# Substitutions in a minibinder against a Legionella phage envelope protein

A helical phenylalanine was the most distinctive residue of the site, with four binder side chains gathered around it in the starting model. It belonged to a phage envelope protein from Legionella, possibly a single domain of it, which served as the target for a 79-residue minibinder. All structures and binding effects described here were predicted by computation, and none was measured in a laboratory.

Target sequence: MQNTPSNIAIKIKDLCVARAKSPGDFTEFTNQLMALGVIRQTYDVLEDSLYFYSKDTMLYRLALSETTNKANQTKFIFGDSLDEARVKNAIENLDTKKLSVFEFHRELAQAGIVYVSVFLNMKTIYYFGQDGKYFLEKY

Starting binder sequence: MKTYYFVTIRFADGSEEFLLLDEEEYEEFKEEYLDGGEYADDVVVDVMEAELDDDEEEIEEAAFLFRASVHLLNPRQSR

Modelled complex:
């Protein structure tokens, strides 16, 4: 644990706990994060970890699989390059409830996605590929 | 140490249930909601398997991490 955990990191975790228990509007969640100085949130697909950044600092890291057993490791097969059509199809299937969230991330990995980054001020989600290409969407 | 299954069921109306199951209960769940079961086409399911001690604090942390994986990584849940 941090020697002197920042008040901001504790507040970010509290927001994460609240959303995990009772998810609400995503835009409202990102507004609450922005009020704490968060400008970017990145999910690292390989690490299964979520990072919260200000302009100058990583404020909080949430390791989603660090305490879970072998059986729930997201051992995805990653595509070598961004398959934009596959990403769009996975997004459509998530939107129409034909995929679970875990299936969605498996599809993203197979489409070559390694990072999913939310740029909060721009209300934009970037899907970054293994080959350095990207796909984005507004929320 | 025991194997637990953390399950989120999302129904067609958008409502959601969270379940904590042991191995026997999970096999019954699969027969009904997965593997071509009666309700398999009517729900969307996320599952996390974990080996944990029967310790309330450890189980609660695992539940948080599972629900965080489902809810924090899905920006579309409220749209």

That phenylalanine, target Phe102, met Asp46 from the binder's third strand and Phe66, Ser69 and Val70 from its second helix. Each mutant was built from and compared with the parent, the best design at that point. All substitutions were in the binder.

## Glu16Gln

A note on Glu16Gln: predicted binding fell sharply. Glu16, in the second strand, had made no lasting contact with the target, yet the mutant could not be docked with confidence. The contacts offered no explanation.

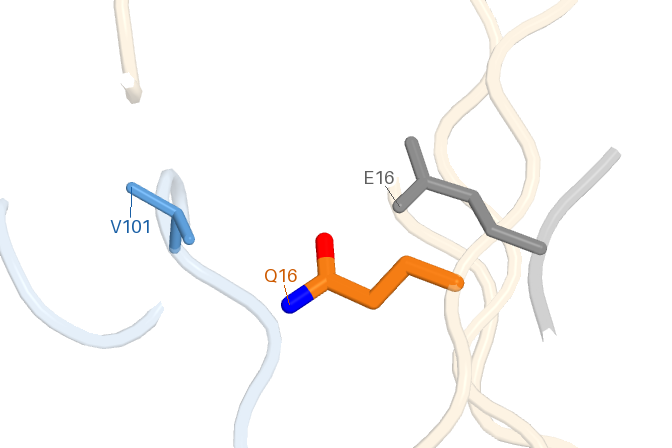
Glu16Gln superposed on the parent's pose near target Val101, with the old side chain gray, the new one orange and target residues blue. Here and below, any dashes link polar atoms that lie close in one sampled model; some don't hold up in repeat predictions, and the text doesn't count them.

## Leu72Ile and Asn74Tyr

Leu72Ile with Asn74Tyr appeared to impair predicted binding severely, leaving no reliable complex. Leu72 had nestled among target Cys16, Arg19, Phe29 and Leu50, while Asn74, just beyond the helix, touched target Val101 and hydrogen-bonded through its backbone to target Arg19. Either the altered branching or the bulky ring may have spoiled this close fit.

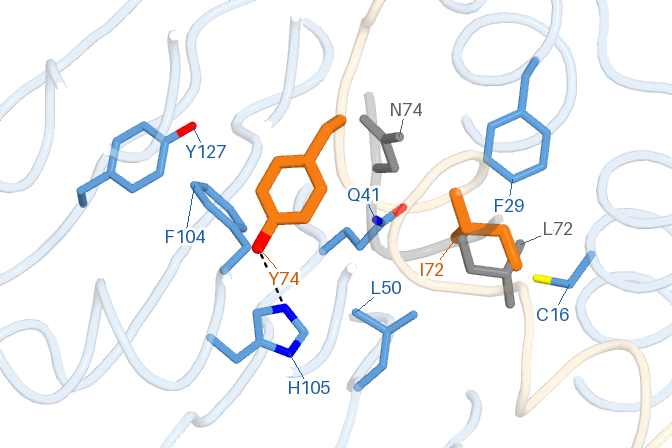
Leu72Ile and Asn74Tyr among target Cys16, Phe29, Leu50 and His105.

## His71Asn

With His71Asn, the modelled complex seemed far more loosely bound. His71 had rested against target Ala20 and Pro23, its backbone bonded to target Arg19. The mutant's placement was too uncertain to show what the smaller amide did there.

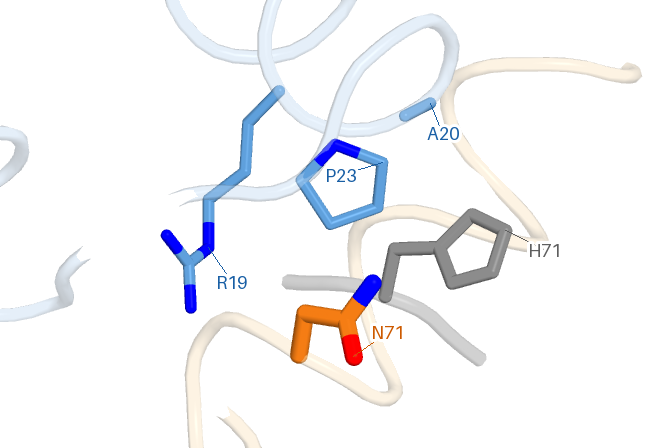
His71Asn beside target Arg19, Ala20 and Pro23.

## Glu51Trp

For Glu51Trp, predicted binding stayed about level. Both side chains merely grazed target Asn69 from the third strand, so the indole apparently found little to bury itself against. A new contact between binder Arg76 and target Ile91 brought no evident benefit, and the starting design remained the parent.

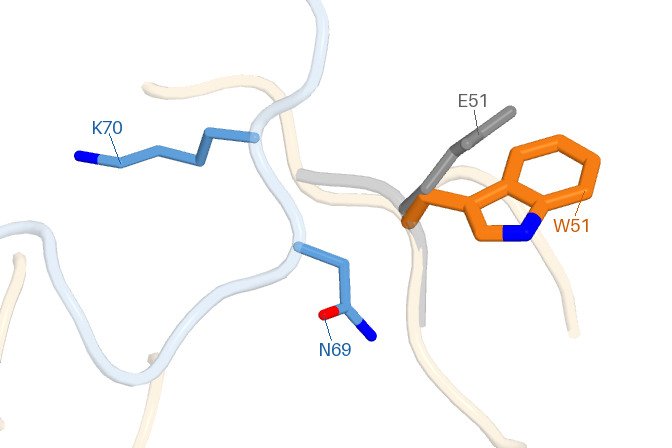
Glu51Trp near target Asn69 and Lys70.

## His71Asn and Gln77Arg

His71Asn with Gln77Arg appeared to improve predicted binding, and this mutant became the parent. Asn71 kept the backbone bond to target Arg19 and the contact with Pro23, and added a hydrogen bond to the backbone of target Ala20, a task suited to a short amide. Since His71Asn alone had fared badly, Gln77Arg evidently mattered, although neither residue at loop position 77 engaged the target consistently.

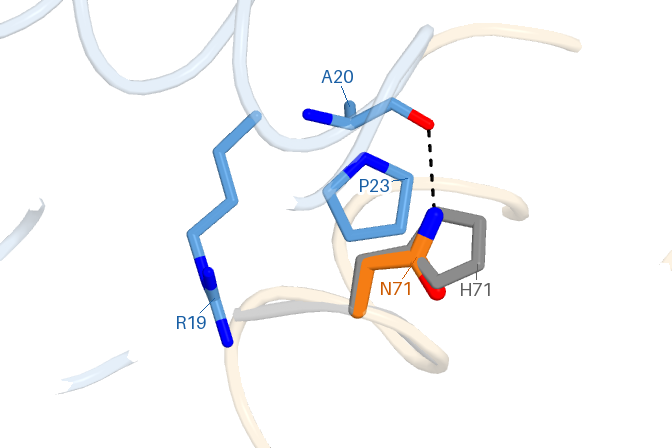
His71Asn in the double mutant, beside target Arg19, Ala20 and Pro23.

## Glu49Gln and Ala68Gly

With Glu49Gln and Ala68Gly, the predicted complex seemed much looser. Glu49's hydrogen bond to target Asn72 gave way to a faint contact with Thr67. Ala68 had brushed target Ala20, Leu62 and Leu64, whereas glycine, which tends to destabilize helices, reached only Ala20. The binder shifted, Val44 losing target Lys97 and Ser100, and Asp46 its bond to Ser100. New contacts, including a salt bridge from binder Arg10 to target Glu103, apparently did not compensate.

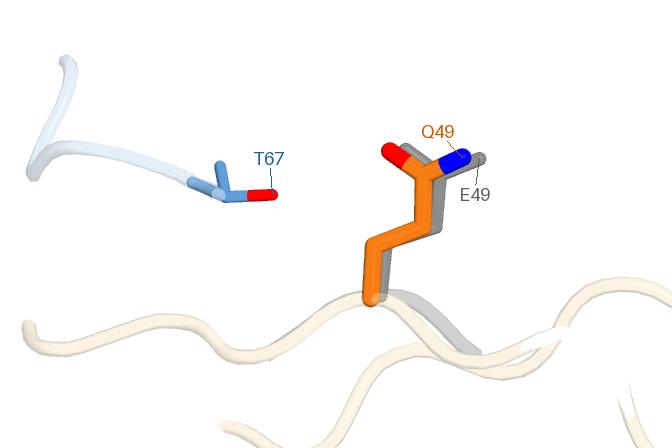
Glu49Gln near target Thr67, with the parent superposed on the mutant's pose.

## Arg67Ala and Val70Phe

For Arg67Ala with Val70Phe, predicted binding dropped steeply, and no dependable arrangement emerged. Arg67 had lain along target Ala20 and Lys21 and hydrogen-bonded to their backbone, and Val70 had touched target Phe102. Alanine probably lacked the reach, or the added ring crowded Phe102, but the two effects could not be separated.

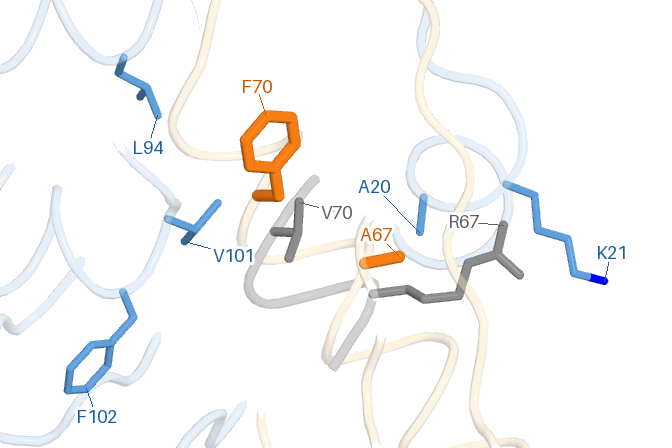
Arg67Ala and Val70Phe with target Ala20, Lys21, Val101 and Phe102.

## Glu61Arg

Glu61Arg appeared to have no real effect on predicted binding. Glu61, in the second helix, had no persistent partner, while arginine reached target Thr67. The position's tolerance of charge reversal suggested that it was peripheral.

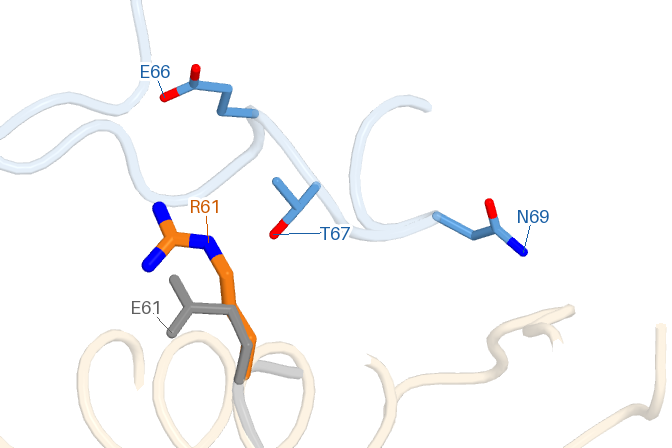
Glu61Arg near target Glu66, Thr67 and Asn69.

## Ser69Arg and Asn74Asp

With Ser69Arg and Asn74Asp, the modelled complex seemed more loosely bound. Position 69 traded contact with target Phe102 for a salt bridge to target Asp48. Asp74 touched target Leu94 and Val101 but lacked the backbone bond to Arg19. Although the binder's tail gained contacts with target Pro23, Val44 lost target Lys97, and Asp46 lost its bonds to the backbone of target Val101 and Phe102. These losses plausibly outweighed the gains.

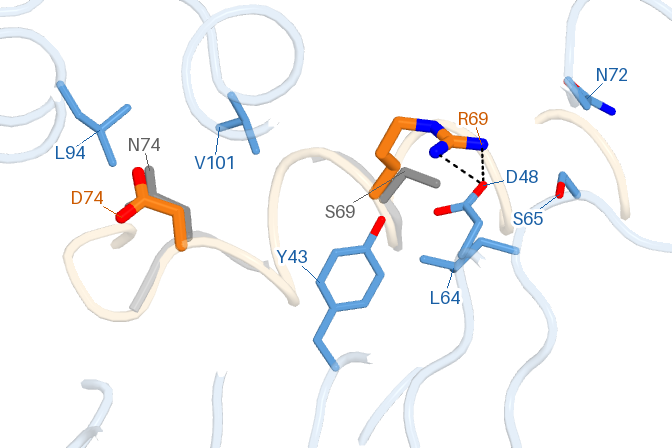
Ser69Arg and Asn74Asp among target Tyr43, Asp48, Leu94 and Val101.

## Leu52Arg and Arg67Lys

For Leu52Arg with Arg67Lys, predicted binding fell greatly, and the binder's position became uncertain. Leu52 had only skimmed target Asn69, but a charge there may have disturbed the binder's own strand. Lysine kept Arg67's charge while changing the group presented to target Ala20 and Lys21. Neither substitution could be singled out.

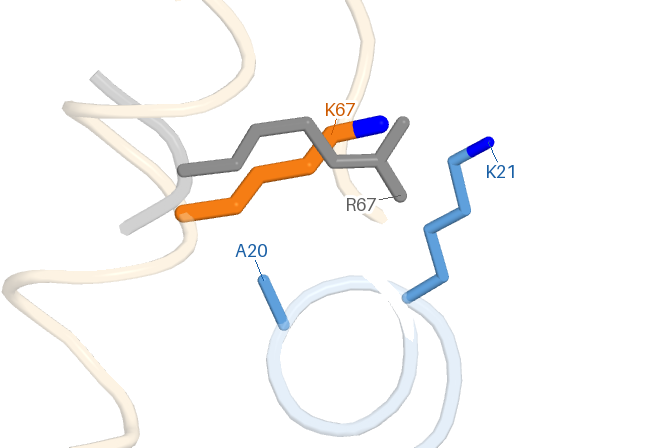
Arg67Lys beside target Ala20 and Lys21.

## Glu16Ile

Glu16Ile appeared to impair predicted binding substantially. A marginal contact with target Pro23 disappeared, as did binder Met48's contact with target Lys70 and Arg67's bond to the backbone of target Ala20. These modest changes did not readily explain so large an effect.

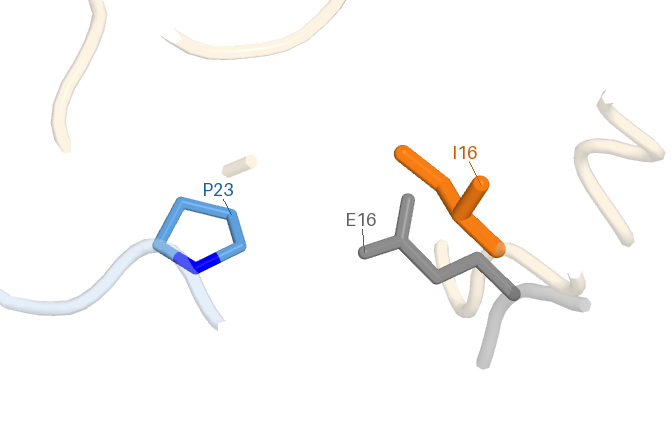
Glu16Ile near target Pro23.

## Thr8Ser

With Thr8Ser, the predicted complex seemed more tightly bound, and the mutant became the parent. Neither side chain at this first-strand position held a contact with the target. Met48 again lost target Lys70, and Arg67 lost both its bond to target Ala20 and its contact with Lys21. The gain was unexplained, but it suggested that these contacts were dispensable.

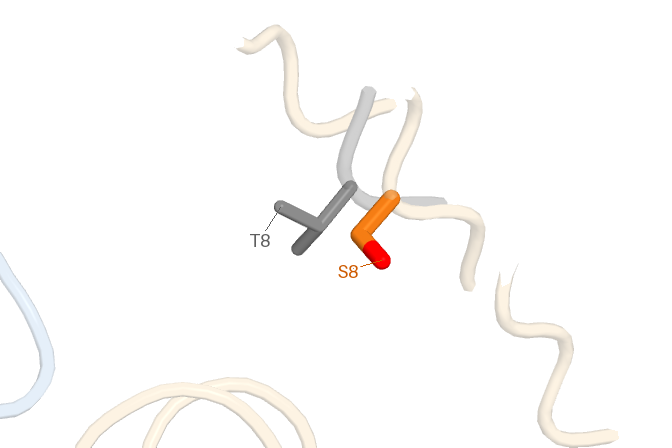
Thr8Ser, with no target residue close enough to be drawn.

## Glu61Arg with Ser8 in place

For Glu61Arg in this parent, predicted binding stayed put. A slight contact with target Lys13 was replaced by a salt bridge to target Glu66, while binder Phe64 lost target Cys16. Exposed salt bridges often contribute little because water competes for both charges, which may have applied here.

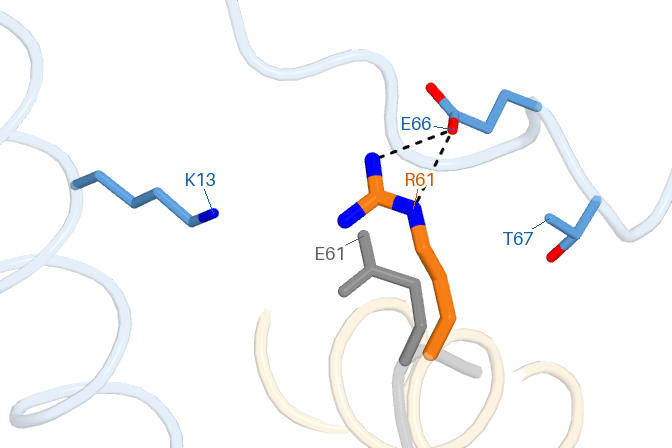
Glu61Arg near target Lys13, Glu66 and Thr67.

## Glu61Arg and Arg67Met

Glu61Arg with Arg67Met appeared to leave predicted binding unchanged, and the pair was not retained. Arg61 touched target Thr67. Met67 covered both target Ala20 and Lys21, where the parent's arginine met only Ala20, suggesting that a long uncharged side chain could serve here.

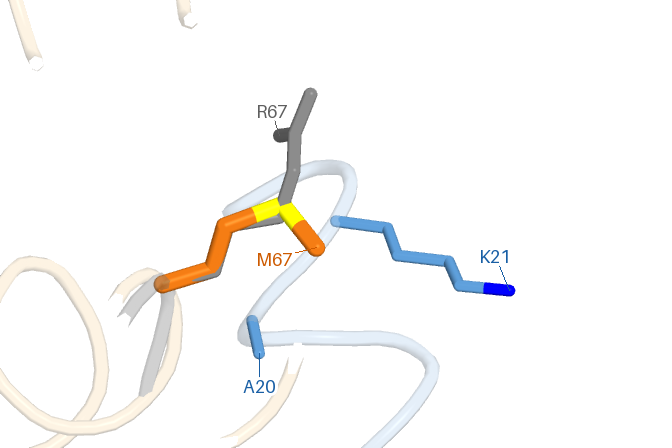
Arg67Met in the Glu61Arg background, beside target Ala20 and Lys21.

## Val44Tyr and Arg67Met

With Val44Tyr and Arg67Met, the modelled complex seemed far looser. Met67 again covered target Ala20 and Lys21, but Tyr44 kept only Lys97 of the valine's two target partners, losing Ser100. Binder Asp46 gained contact with target Val101 but lost its contact and backbone bond with Phe102, and Asn74 lost Val101. Binder Glu61 and Phe64 gained target Lys13. Since methionine had just been tolerated, the bulky tyrosine was the likelier cause.

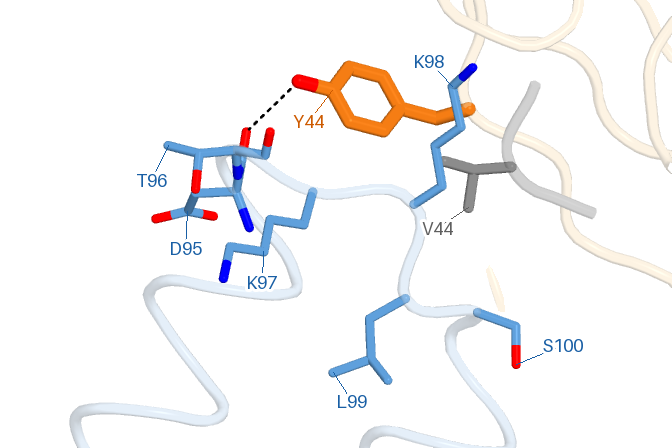
Val44Tyr beside the target loop containing Lys97, Leu99 and Ser100.

## Glu16Gln and Arg67Met

For Glu16Gln with Arg67Met, predicted binding rose, and this mutant became the parent. Gln16 lightly touched target Pro23, and Met67 spanned target Ala20 and Lys21. Binder Met48 regained target Lys70, and Val70 regained Phe102. Broader packing may have helped, but neither substitution could be credited alone, and Glu16Gln had fared very poorly in the starting design.

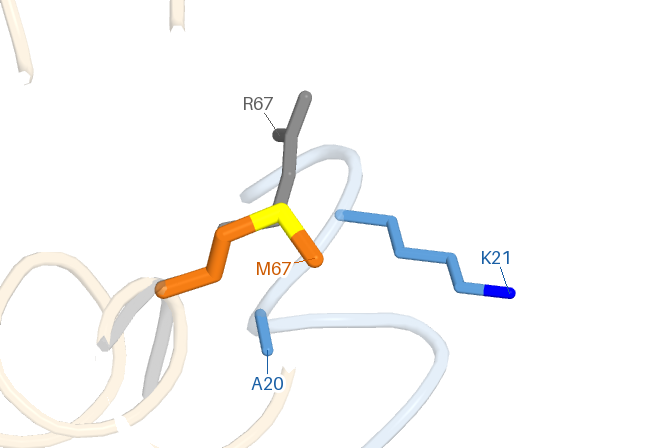
Arg67Met in the Glu16Gln background, beside target Ala20 and Lys21.

## Met48Phe and Phe64Ser

Met48Phe with Phe64Ser appeared to impair predicted binding severely, and no trustworthy complex formed. Flexible Met48 had lain against target Thr68 and Lys70, and Phe64 had covered target Val17, Ala20 and Leu62. Serine probably left that hydrophobic patch bare, though the rigid ring at position 48 may also have fitted poorly.

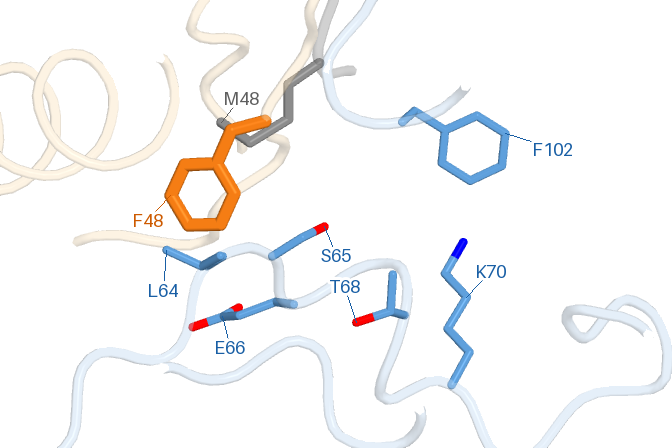
Met48Phe among target Leu64, Thr68, Lys70 and Phe102.

## Asp46Trp and Asn71Tyr

With Asp46Trp and Asn71Tyr, the predicted complex seemed much more loosely bound, and its geometry was unresolved. Asp46 had hydrogen-bonded to target Ser100 and the backbone of Val101 and Phe102, and Asn71 to the backbone of target Ala20. A carboxylate suits the exposed backbone amides at the start of a helix, and tryptophan could hardly replace it. Tyrosine may also have been too large for position 71.

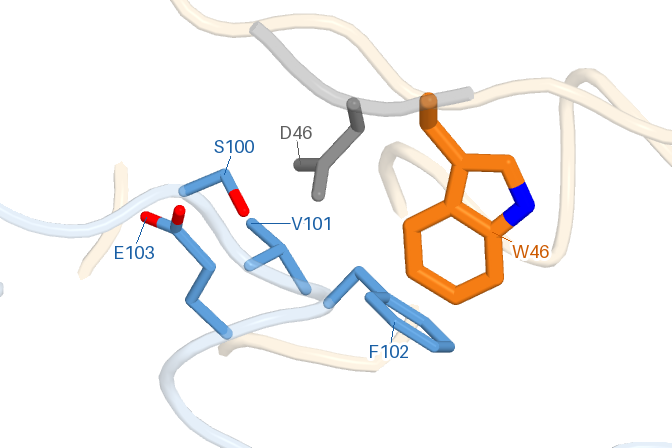
Asp46Trp beside target Ser100, Val101, Phe102 and Glu103.

## Ser69Asn

For Ser69Asn, predicted binding went down, and the parent was kept. Asparagine still touched target Phe102 but lost serine's hydrogen bond to target Lys70, while binder Asp46 gained contact with target Val101. Taken with the Arg69 mutant, this suggested that a small hydroxyl fitted best.

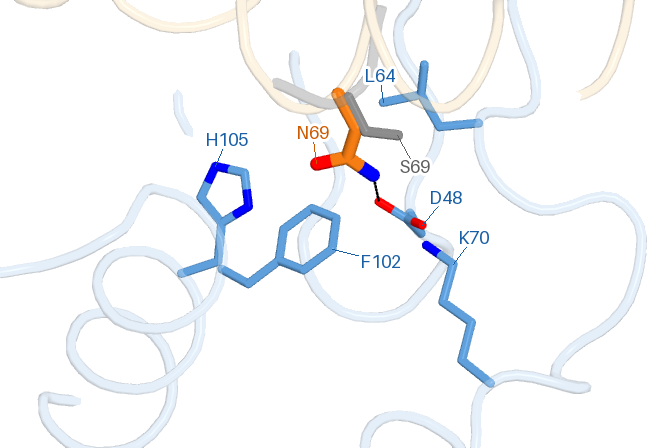
Ser69Asn among target Asp48, Lys70, Phe102 and His105.

## What the predictions favored

The best design carried Thr8Ser, Glu16Gln, Arg67Met, His71Asn and Gln77Arg. It was predicted to bind far better than the starting design, with a confidently modelled interface.

Final binder sequence: MKTYYFVSIRFADGSQEFLLLDEEEYEEFKEEYLDGGEYADDVVVDVMEAELDDDEEEIEEAAFLFMASVNLLNPRRSR

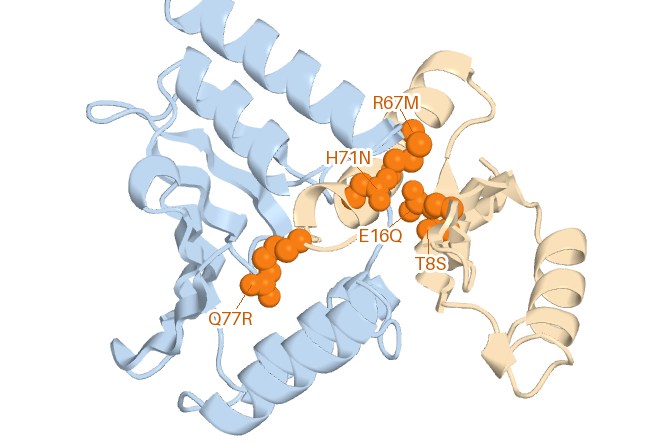
The final complex, with the target pale blue, the binder pale orange and the substituted side chains as orange spheres.

The predictions favored a largely hydrophobic second helix. Binder Phe64 covered target Val17, Ala20 and Leu62, and Met67 spanned Ala20 and Lys21. Leu72 met target Cys16, Arg19 and Leu50, while Leu73 met Tyr43, Leu50, Leu64 and His105. Binder Phe66 and Val70 flanked target Phe102, and Pro75 touched target Phe26 and Ile125. Several of these positions were never varied, so their importance was inferred from contacts alone.

The favored polar residues were mostly short: Asp46 against target residues 100 to 102, supported by a compact Val44; Ser69 toward target Lys70; and Asn74, its backbone bonded to target Arg19. Asn71, bonded to the backbone of target Ala20, was favored only in company with Arg77, which in the final model reached target Lys138 and Tyr139.

Mutants with large aromatics at binder positions 44, 46, 48, 70, 71 or 74 were all disfavored, though each carried a second substitution. So were those with larger residues at 69, and every mutant that lost one of Asp46's hydrogen bonds. Added bulk at 51 and reversed charge at 61 brought no predicted benefit. The models thus favored preserving the close fit around target Phe102 and Ala20 over adding peripheral contacts.